# Side-chain choices for an antibody against an archaeal pectin degradation protein

This site on an archaeal pectin degradation protein posed a problem of mixed chemistry. Its strands and loops placed glutamates and arginines close to nonpolar side chains and exposed backbone. A binder covering such a surface displaces water, so the polar groups it buries need new partners.

Target sequence: MNVTEWDDPDRIDDLPGGERRVLAATDELMLVHYSLEAGAEGEPHAHDETTQATFVIEGALELRGERSRTLEAGDSYVVPPGTVHGVRALEPCRVIDAFTPPLGAYTSE

Starting antibody Fv: VH: EVQLVESGGGLVQPGRSLRLSCTASGFIFSLSRFSWVRQAPGKGLEWVAEIETENHKYHTEYAESVKGRFTISRDDSKSIVYLQMNSLRTEDTALYYCTRAGPDGVPGGLWHKHTMGVWGKGTTVTVSS VL: DIQMTQSPSSVSASVGDRVTITCRASQSIGTFFNWYQQKPGKAPKLLIYAAKILQSGVPSRFSGSGSGTDFTLTISSLQPEDFASYFCQQGLSFPLTFGGGTKVEME

In silico complex, binder last:
């Protein structure tokens, strides 16, 4: 059982317009927190093998895909492997992403 | 292959109009934001206009130097971005580039704002009497 | 409007030289800052975004640094293909603005 305290994350990355905080992770599942400034966006992309689930803690997040949606605090979505998606923070946002399997680029050594 | 191809440039007299087209391929057009950037002969780069996606109601922004004279638009069904240039002036003489927002070739997880990652080869507009 | 002041306007350098180009924003832009390379007769191409992130395919001899108002592009060991013009650009707010450019040319 891996427990990760907020103040002792697995990894913190500074991003253009935000912060990525890698939280609890195993070989099978990873939790990642994002703090995003208004206007920050992630390019549309797809994961080859990973399913992503996202929960909006705070703010308004645009999910961009086949049909674009605006999400607010309490909303969630799941992206299967191969599905093109992008996001944009319409206001300052906090979100949780879960990845199964984890994204290799976010893992620590 | 990601491509942007501009057309519609030419030689026109001051006060006339031209419409530039930018044909896009190799990516999902409807999810992308686009800009026009121009470069006068021997000069630097000047951002001209940007257009948003349908989800943002195709919101547009313009440089002050072209506001009221130029109109950026898009046709998602044809994957074309347009720049309608009215009341052309000699200072509008430039090579006009179409650009797509965001870095090219970067799969997910990298965040940005107003970055111009894909550029066409440009189309030349000459405004001369 | 956010003005971008780029210096120097030109650099004469030889292959193997370290080249440093600077850009200053008239107000803080955080890291919403990009560098472009333009070779003669070609379209600009994105070199660095978010102040320090290399675009895919850009050699590691290029690096960017800075945050807020002061930004630097460094070429650690100039190669023949690096003779080009370089432009900075702020991406925080409209109107989007570029620096005046720096031409890197053979000594």
């Amino acid at each position: 059982m891996n427990v990760t305290e907020w103040d002792d994350p697995d990894r913190i990355d500074d991003l253009p317009g935000g912060e990525r905080r890698v939280l609890a992770a195993t070989d099978e599942l990873m939790l990642v927190h994002y703090s995003l400034e208004a206007g920050a966006e992630g390019e549309p992309h797809a994961h080859d093998e990973t399913t992503q689930a996202t929960f909006v803690i705070e703010g308004a997040l645009e999910l961009r895909g086949e049909r674009s949606r605006t999400l607010e605090a309490g909303d969630s979505y799941v992206v299967p492997p191969g599905t093109v998606h992008g996001v944009r923070a319409l206001e300052p946002c906090r979100v949780i992403d879960a990845f199964t399997p984890p994204l290799g680029a976010y893992t620590s050594e | 292959e990601v491509q942007l191809v501009e057309s519609g440039g030419g030689l026109v007299q001051p006060g006339r109009s031209l419409r530039l087209s930018c044909t896009a391929s190799g990516f999902i057009f409807s999810l992308s934001r686009f800009s026009w950037v121009r470069q006068a002969p021997g000069k630097g780069l000047e951002w001209v206009a940007e257009i948003e996606t349908e989800n943002h109601k195709y919101h547009t922004e313009y440089a002050e130097s072209v506001k009221g004279r130029f109109t950026i638009s898009r046709d998602d069904s044809k994957s074309i971005v347009y720049l309608q240039m009215n009341s052309l002036r000699t200072e509008d003489t430039a090579l006009y580039y179409c650009t797509r927002a965001g870095p090219d070739g970067v799969p997910g997880g990298l965040w940005h704002k107003h970055t111009m990652g894909v550029w066409g080869k440009g189309t030349t507009v000459t405004v001369s009497s | 409007d956010i003005q971008m002041t780029q210096s120097p306007s030109s650099v004469s350098a030889s292959v193997g030289d370290r080249v440093t180009i600077t850009c200053r924003a008239s107000q803080s832009i955080g890291t919403f800052f990009n560098w472009y390379q333009q070779k003669p007769g070609k379209a600009p191409k994105l070199l660095i975004y978010a102040a320090k992130i290399l675009q895919s395919g850009v050699p590691s001899r290029f690096s960017g640094s800075g945050s807020g108002t002061d930004f630097t592009l460094t070429i650690s060991s100039l190669q023949p293909e690096d003779f080009a013009s370089y432009f900075c650009q702020q991406g925080l707010s409209f109107p989007l603005t570029f620096g005046g450019g720096t031409k890197v040319e053979m000594e």

All complexes were computer models, and the binding outcomes were predicted from them rather than measured. Antibody residues are labelled heavy or light and numbered sequentially along each chain. Each candidate was built from and compared with the current lead, initially the starting Fv.

## 1. Light Phe32 to Arg

With light Phe32 changed to Arg, predicted affinity sank below that of the current lead. In CDR-L1, the phenyl ring had rested against target Pro16 and Gly17, which offer no charged partner for arginine. That mismatch was a plausible cause, although the candidate could not be placed reliably on the target.

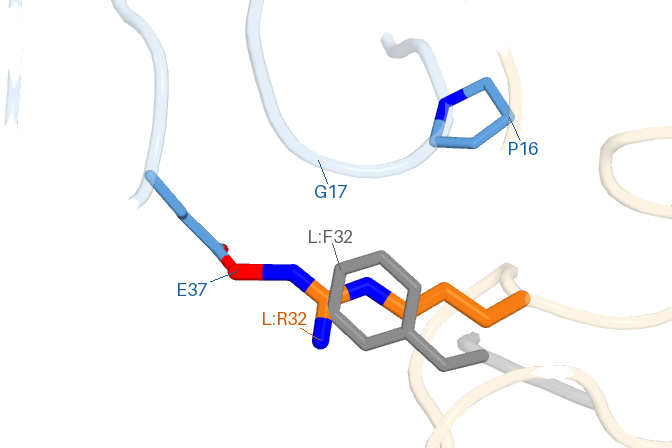
Light Phe32 to Arg near target Pro16, Gly17 and Glu37, with the old side chain gray, the new one orange and target residues blue. These views use one predicted model apiece and draw its polar contacts as dashes; the description keeps to bonds found in a majority of the models.

## 2. Heavy Pro107 to His and Trp111 to Leu

For heavy Pro107 to His with Trp111 to Leu, the predicted change in binding was a decrease. Within CDR-H3, the proline had only grazed target His45, whereas the tryptophan had covered a patch including target Leu15, Tyr34, Leu36 and Val87. Lost nonpolar coverage or altered loop shape could have been responsible, but no dependable complex emerged and neither substitution was tested alone.

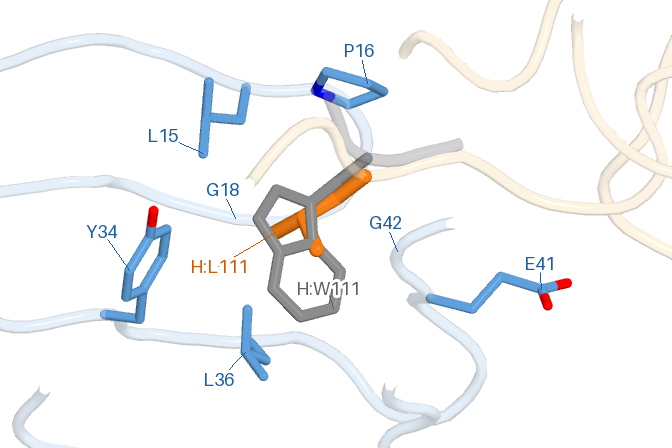
Heavy Trp111 to Leu among target Leu15, Pro16, Tyr34 and Leu36.

## 3. Heavy His56 to Tyr

Changing heavy His56 to Tyr lowered the computed affinity. This CDR-H2 histidine had lain against target Glu62 and Arg88 and hydrogen-bonded to both. The longer tyrosine perhaps could not reproduce that geometry, though its position remained uncertain.

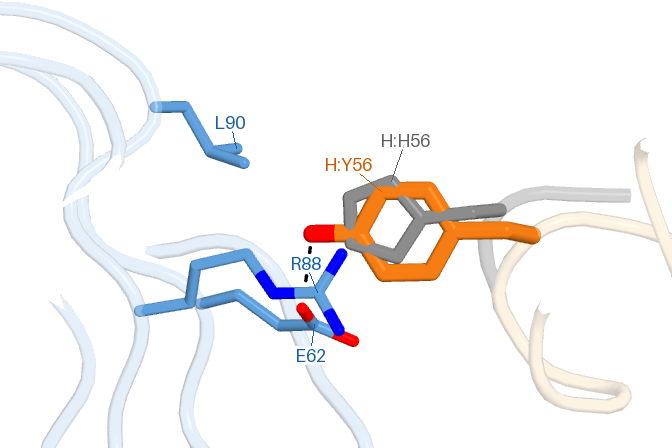
Heavy His56 to Tyr beside target Glu62, Arg88 and Leu90.

## 4. Heavy Leu31 to Asp

The predicted effect of heavy Leu31 to Asp was weaker binding. The CDR-H1 leucine had nestled against target Pro44, Arg64 and Gly65, its backbone hydrogen-bonding to that arginine. No trustworthy arrangement emerged for aspartate, whose cost of burial may have outweighed any attraction to the nearby positive charge.

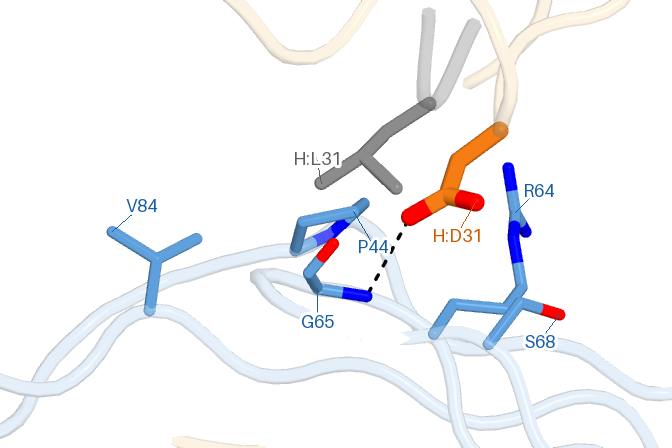
Heavy Leu31 to Asp near target Pro44, Arg64 and Gly65.

## 5. Light Ile53 to Tyr

With light Ile53 changed to Tyr, modelled affinity rose, and this candidate became the current lead. The CDR-L2 isoleucine had touched target Pro16. Tyrosine kept that contact, reached target Leu15, and hydrogen-bonded to the side chain and backbone of target Asp14. A ring with a polar tip apparently suited this mixed surface.

The antibody also shifted. Heavy Leu110 met target Leu15, while heavy Trp111 and Lys113 formed backbone hydrogen bonds with target Glu41 and Gly39, respectively. Heavy Trp111 left target Leu15 and Pro16, and heavy His56 lost its packing against target Arg88.

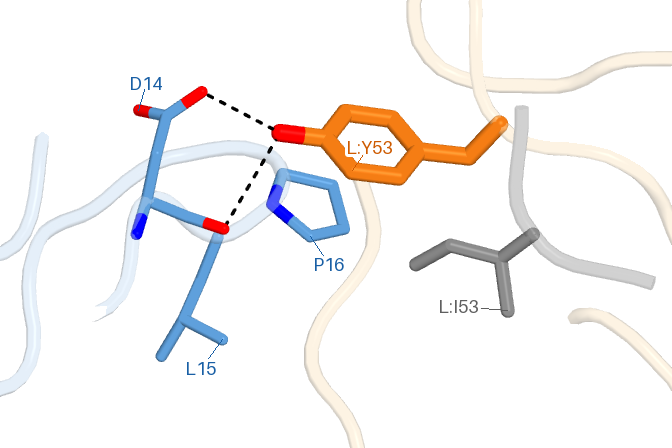
Light Ile53 to Tyr alongside target Asp14, Leu15 and Pro16.

## 6. Heavy Lys113 to Arg

The prediction for heavy Lys113 to Arg was a decrease in binding. Arginine preserved the charge and still touched target Gly39, but the backbone hydrogen bond to that glycine disappeared. The bulkier tip may have nudged CDR-H3 out of alignment.

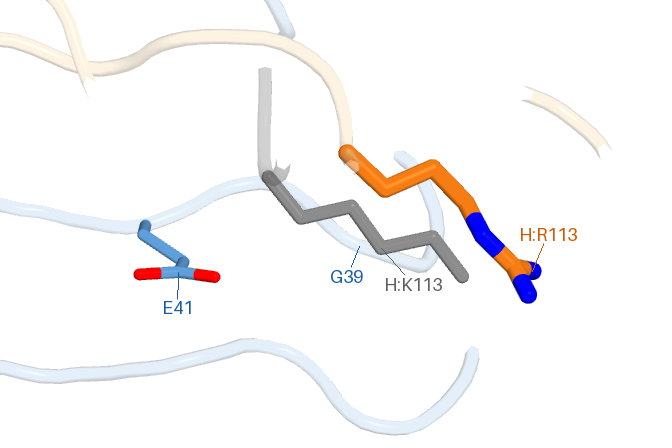
Heavy Lys113 to Arg near target Gly39 and Glu41.

## 7. Heavy Arg33 to Gly and light Tyr53 to Phe

Together, heavy Arg33 to Gly and light Tyr53 to Phe reduced the modelled affinity. Glycine removed a CDR-H1 salt bridge to target Glu41, along with a like-charge approach to target Arg88, which heavy Lys113 now neared instead. Phenylalanine kept the ring packing but lost the hydrogen bonds to target Asp14. Either polar loss could have mattered.

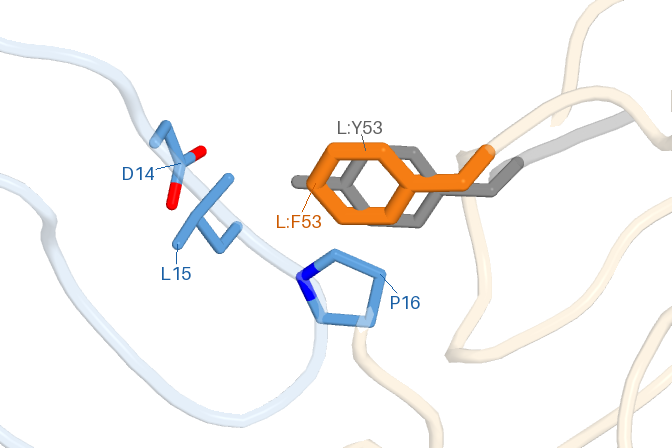
Light Tyr53 to Phe alongside target Asp14, Leu15 and Pro16.

## 8. Heavy Thr53 to His

Heavy Thr53 to His was expected to make binding much weaker. The CDR-H2 threonine had only skimmed target Glu62 and Arg88, and the candidate had no reliable placement. These contacts did not explain so large a loss.

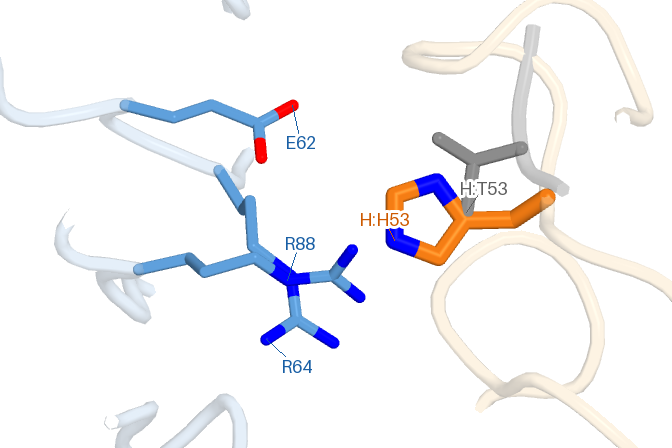
Heavy Thr53 to His near target Glu62, Arg64 and Arg88.

## 9. Heavy Asn55 to Leu

With heavy Asn55 changed to Leu, predicted affinity fell far below that of the current lead. The CDR-H2 asparagine had hydrogen-bonded to target Glu62 and leaned on target Ser68. Leucine is similar in size but lacks the amide, a possible reason for the loss, although its complex was too uncertain to interpret.

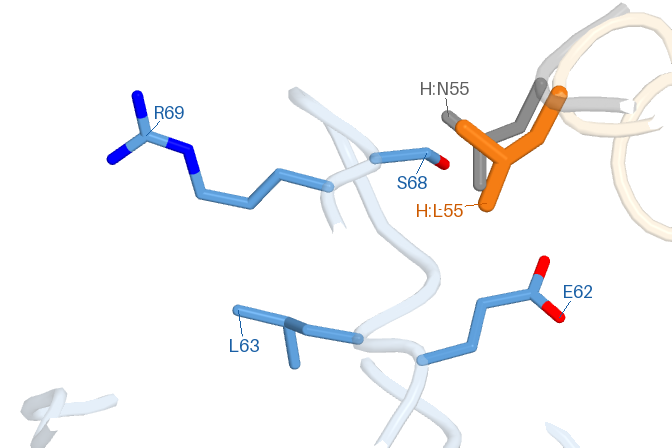
Heavy Asn55 to Leu beside target Glu62, Ser68 and Arg69.

## 10. Heavy His112 to Leu

For heavy His112 to Leu, the computed change in binding was a large increase, making this the current lead. The CDR-H3 histidine had engaged target Glu41 and Glu43 in the starting Fv, but by this stage only brushed target Pro16, Gly17, Glu37 and Gly39. Leucine settled against target Gly17 and Ala40, whose small, uncharged surfaces plausibly suited a hydrocarbon better than a polar ring.

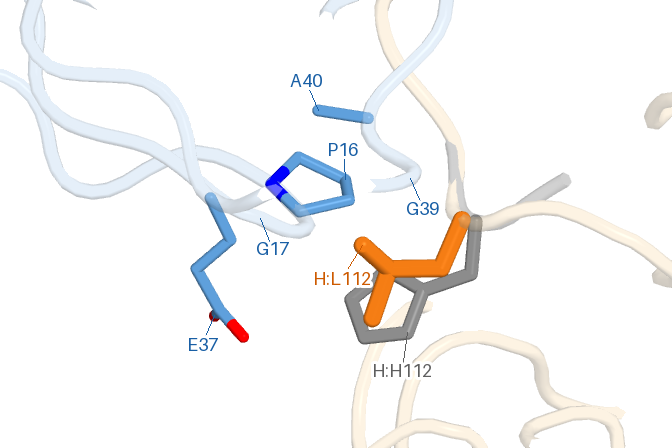
Heavy His112 to Leu among target Pro16, Gly17, Gly39 and Ala40.

## 11. Heavy Asn55 to Leu in a new background

Applied to the lead carrying heavy Leu112, heavy Asn55 to Leu decreased predicted affinity, though less severely than before. This time the model was interpretable: leucine touched target Glu62 and Ser68 without the hydrogen bond. Packing alone seemed unable to replace that bond.

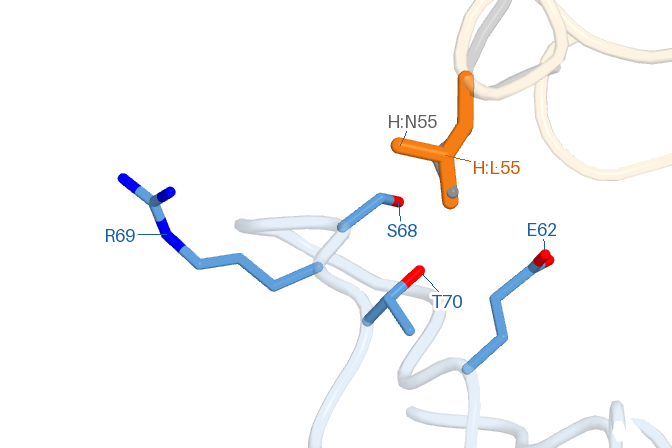
Heavy Asn55 to Leu beside target Glu62, Ser68 and Thr70.

## 12. Heavy Glu52 to Lys and Leu112 to Ile

The expected effect of heavy Glu52 to Lys with Leu112 to Ile was far weaker binding. Lysine reversed a CDR-H2 charge that had paired with target Arg88, while isoleucine moved the branch point of the side chain facing target Gly17 and Ala40. Repulsion and poorer fit were both plausible, but no credible complex emerged and the effects could not be separated.

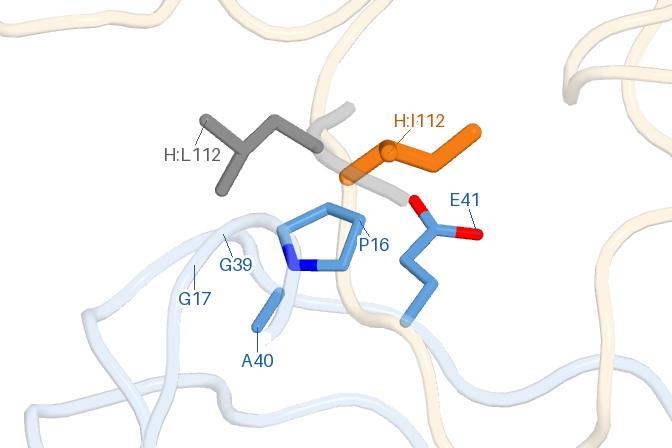
Heavy Leu112 to Ile, overlaid on the earlier design's pose, near target Pro16, Gly17 and Ala40.

## 13. Heavy His56 to Asn

With heavy His56 changed to Asn, computed affinity dropped below that of the current lead. Asparagine still hydrogen-bonded to target Arg88 but lost both bonding and packing with target Glu62. Taken with the tyrosine result, this suggested that histidine had the size and geometry to span the pair.

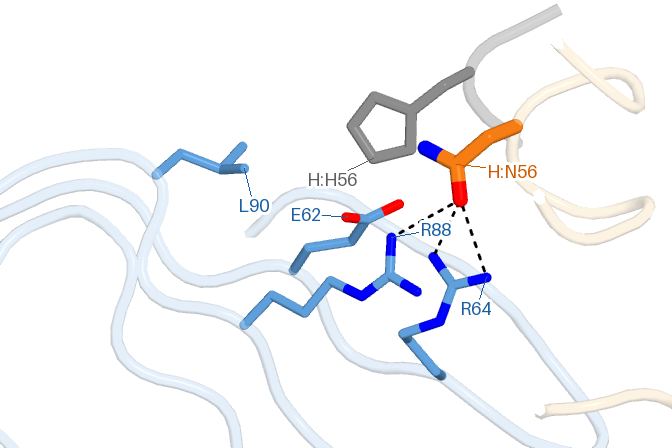
Heavy His56 to Asn near target Glu62, Arg64 and Arg88.

## 14. Heavy Leu110 to Gly and light Ala50 to Val

The prediction for heavy Leu110 to Gly with light Ala50 to Val was a large decrease in binding. The CDR-H3 leucine had contacted target Leu15, and the CDR-L2 alanine target Pro16. Glycine may have sacrificed packing and loosened the loop, or valine may have crowded the proline. The binding geometry was unresolved, leaving both possibilities open.

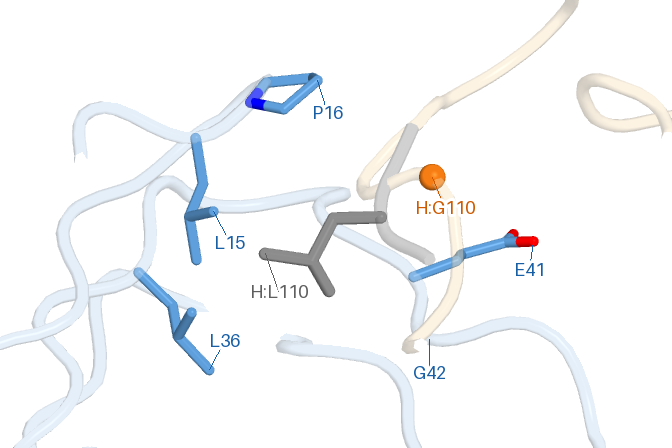
Heavy Leu110 to Gly near target Leu15, Pro16 and Leu36.

## 15. Light Phe32 to Trp

Changing light Phe32 to Trp lowered the modelled affinity. By now the phenylalanine lay against target Gly39, and tryptophan did the same. The larger ring found no new partner, but the contacts left the decline unexplained.

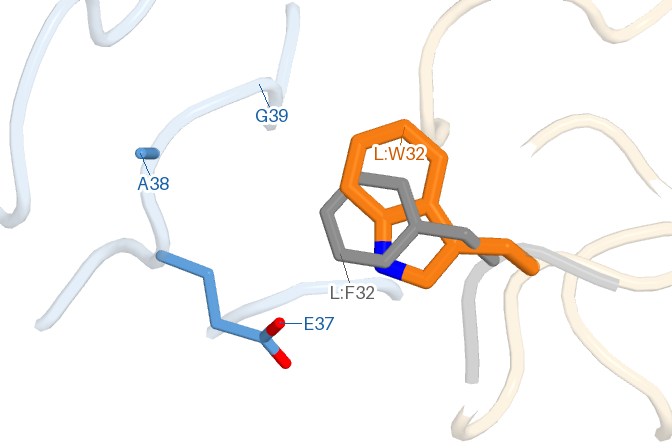
Light Phe32 to Trp beside target Glu37, Ala38 and Gly39.

## 16. Heavy Leu110 to Trp and Trp111 to Tyr

Heavy Leu110 to Trp with Trp111 to Tyr was expected to make binding much stronger, and both substitutions were kept. Where leucine had reached only target Leu15, heavy Trp110 also covered target Pro16, Tyr34, Leu36, Glu41, Gly42 and Val87, largely the patch that heavy Trp111 had occupied at the start.

Heavy Tyr111 retained the backbone bond with target Glu41 and added hydrogen bonds to target Glu41 and Arg64. Elsewhere, heavy Arg100 gained a salt bridge to target Glu43, and heavy Leu112 reached target Pro16. The two rings appeared to divide the nonpolar and polar work, though neither could be credited alone.

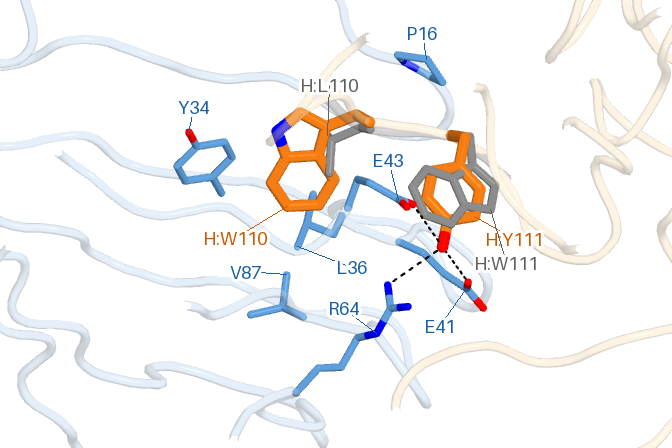
Heavy Leu110 to Trp and Trp111 to Tyr among target Tyr34, Leu36, Glu41, Arg64 and Val87.

## The resulting design and what the site favors

Candidate 16 was the best overall, with predicted binding far stronger than that of the starting Fv. It carried light Ile53 to Tyr and heavy Leu110 to Trp, Trp111 to Tyr and His112 to Leu.

Final sequence: VH: EVQLVESGGGLVQPGRSLRLSCTASGFIFSLSRFSWVRQAPGKGLEWVAEIETENHKYHTEYAESVKGRFTISRDDSKSIVYLQMNSLRTEDTALYYCTRAGPDGVPGGWYLKHTMGVWGKGTTVTVSS VL: DIQMTQSPSSVSASVGDRVTITCRASQSIGTFFNWYQQKPGKAPKLLIYAAKYLQSGVPSRFSGSGSGTDFTLTISSLQPEDFASYFCQQGLSFPLTFGGGTKVEME

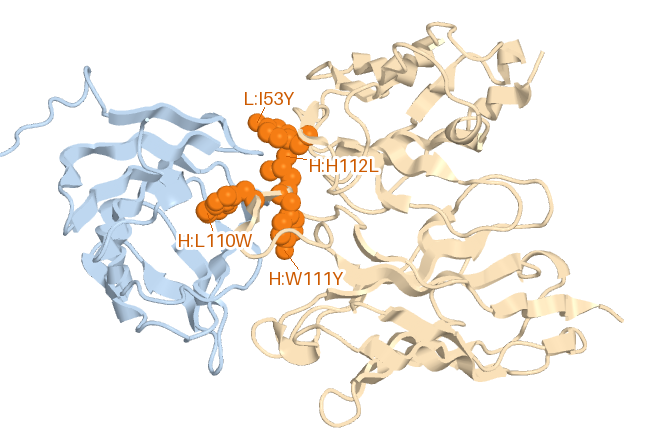
The final complex, with the target pale blue, the binder pale orange and side chains that differ from the start as orange spheres.

The predictions favor an interface centred on CDR-H3: a large aromatic at heavy 110 over target Leu15, Tyr34, Leu36 and Val87, paired with a hydrogen-bonding ring at heavy 111 facing target Glu41 and Arg64. They favor leucine at heavy 112 against target Gly17 and Ala40, and lysine at heavy 113 with its backbone bonded to target Gly39.

Around that centre, they favor light Tyr53 for both packing and bonding along target Asp14 to Pro16, and nonpolar heavy Leu31 against target Pro44. Heavy Asn55 and His56 supply compact polar partners for target Glu62. The salt bridges from heavy Arg33 to target Glu41 and heavy Glu52 to target Arg88 also look worth keeping, although each was changed only alongside another substitution.

The predictions disfavor adding charge at the packing positions heavy 31 and light 32, removing hydrogen-bond partners of target Glu62, and adding bulk at heavy 53, heavy 113 or light 32. They favor larger side chains where the extra atoms reach new, chemically matched parts of the target.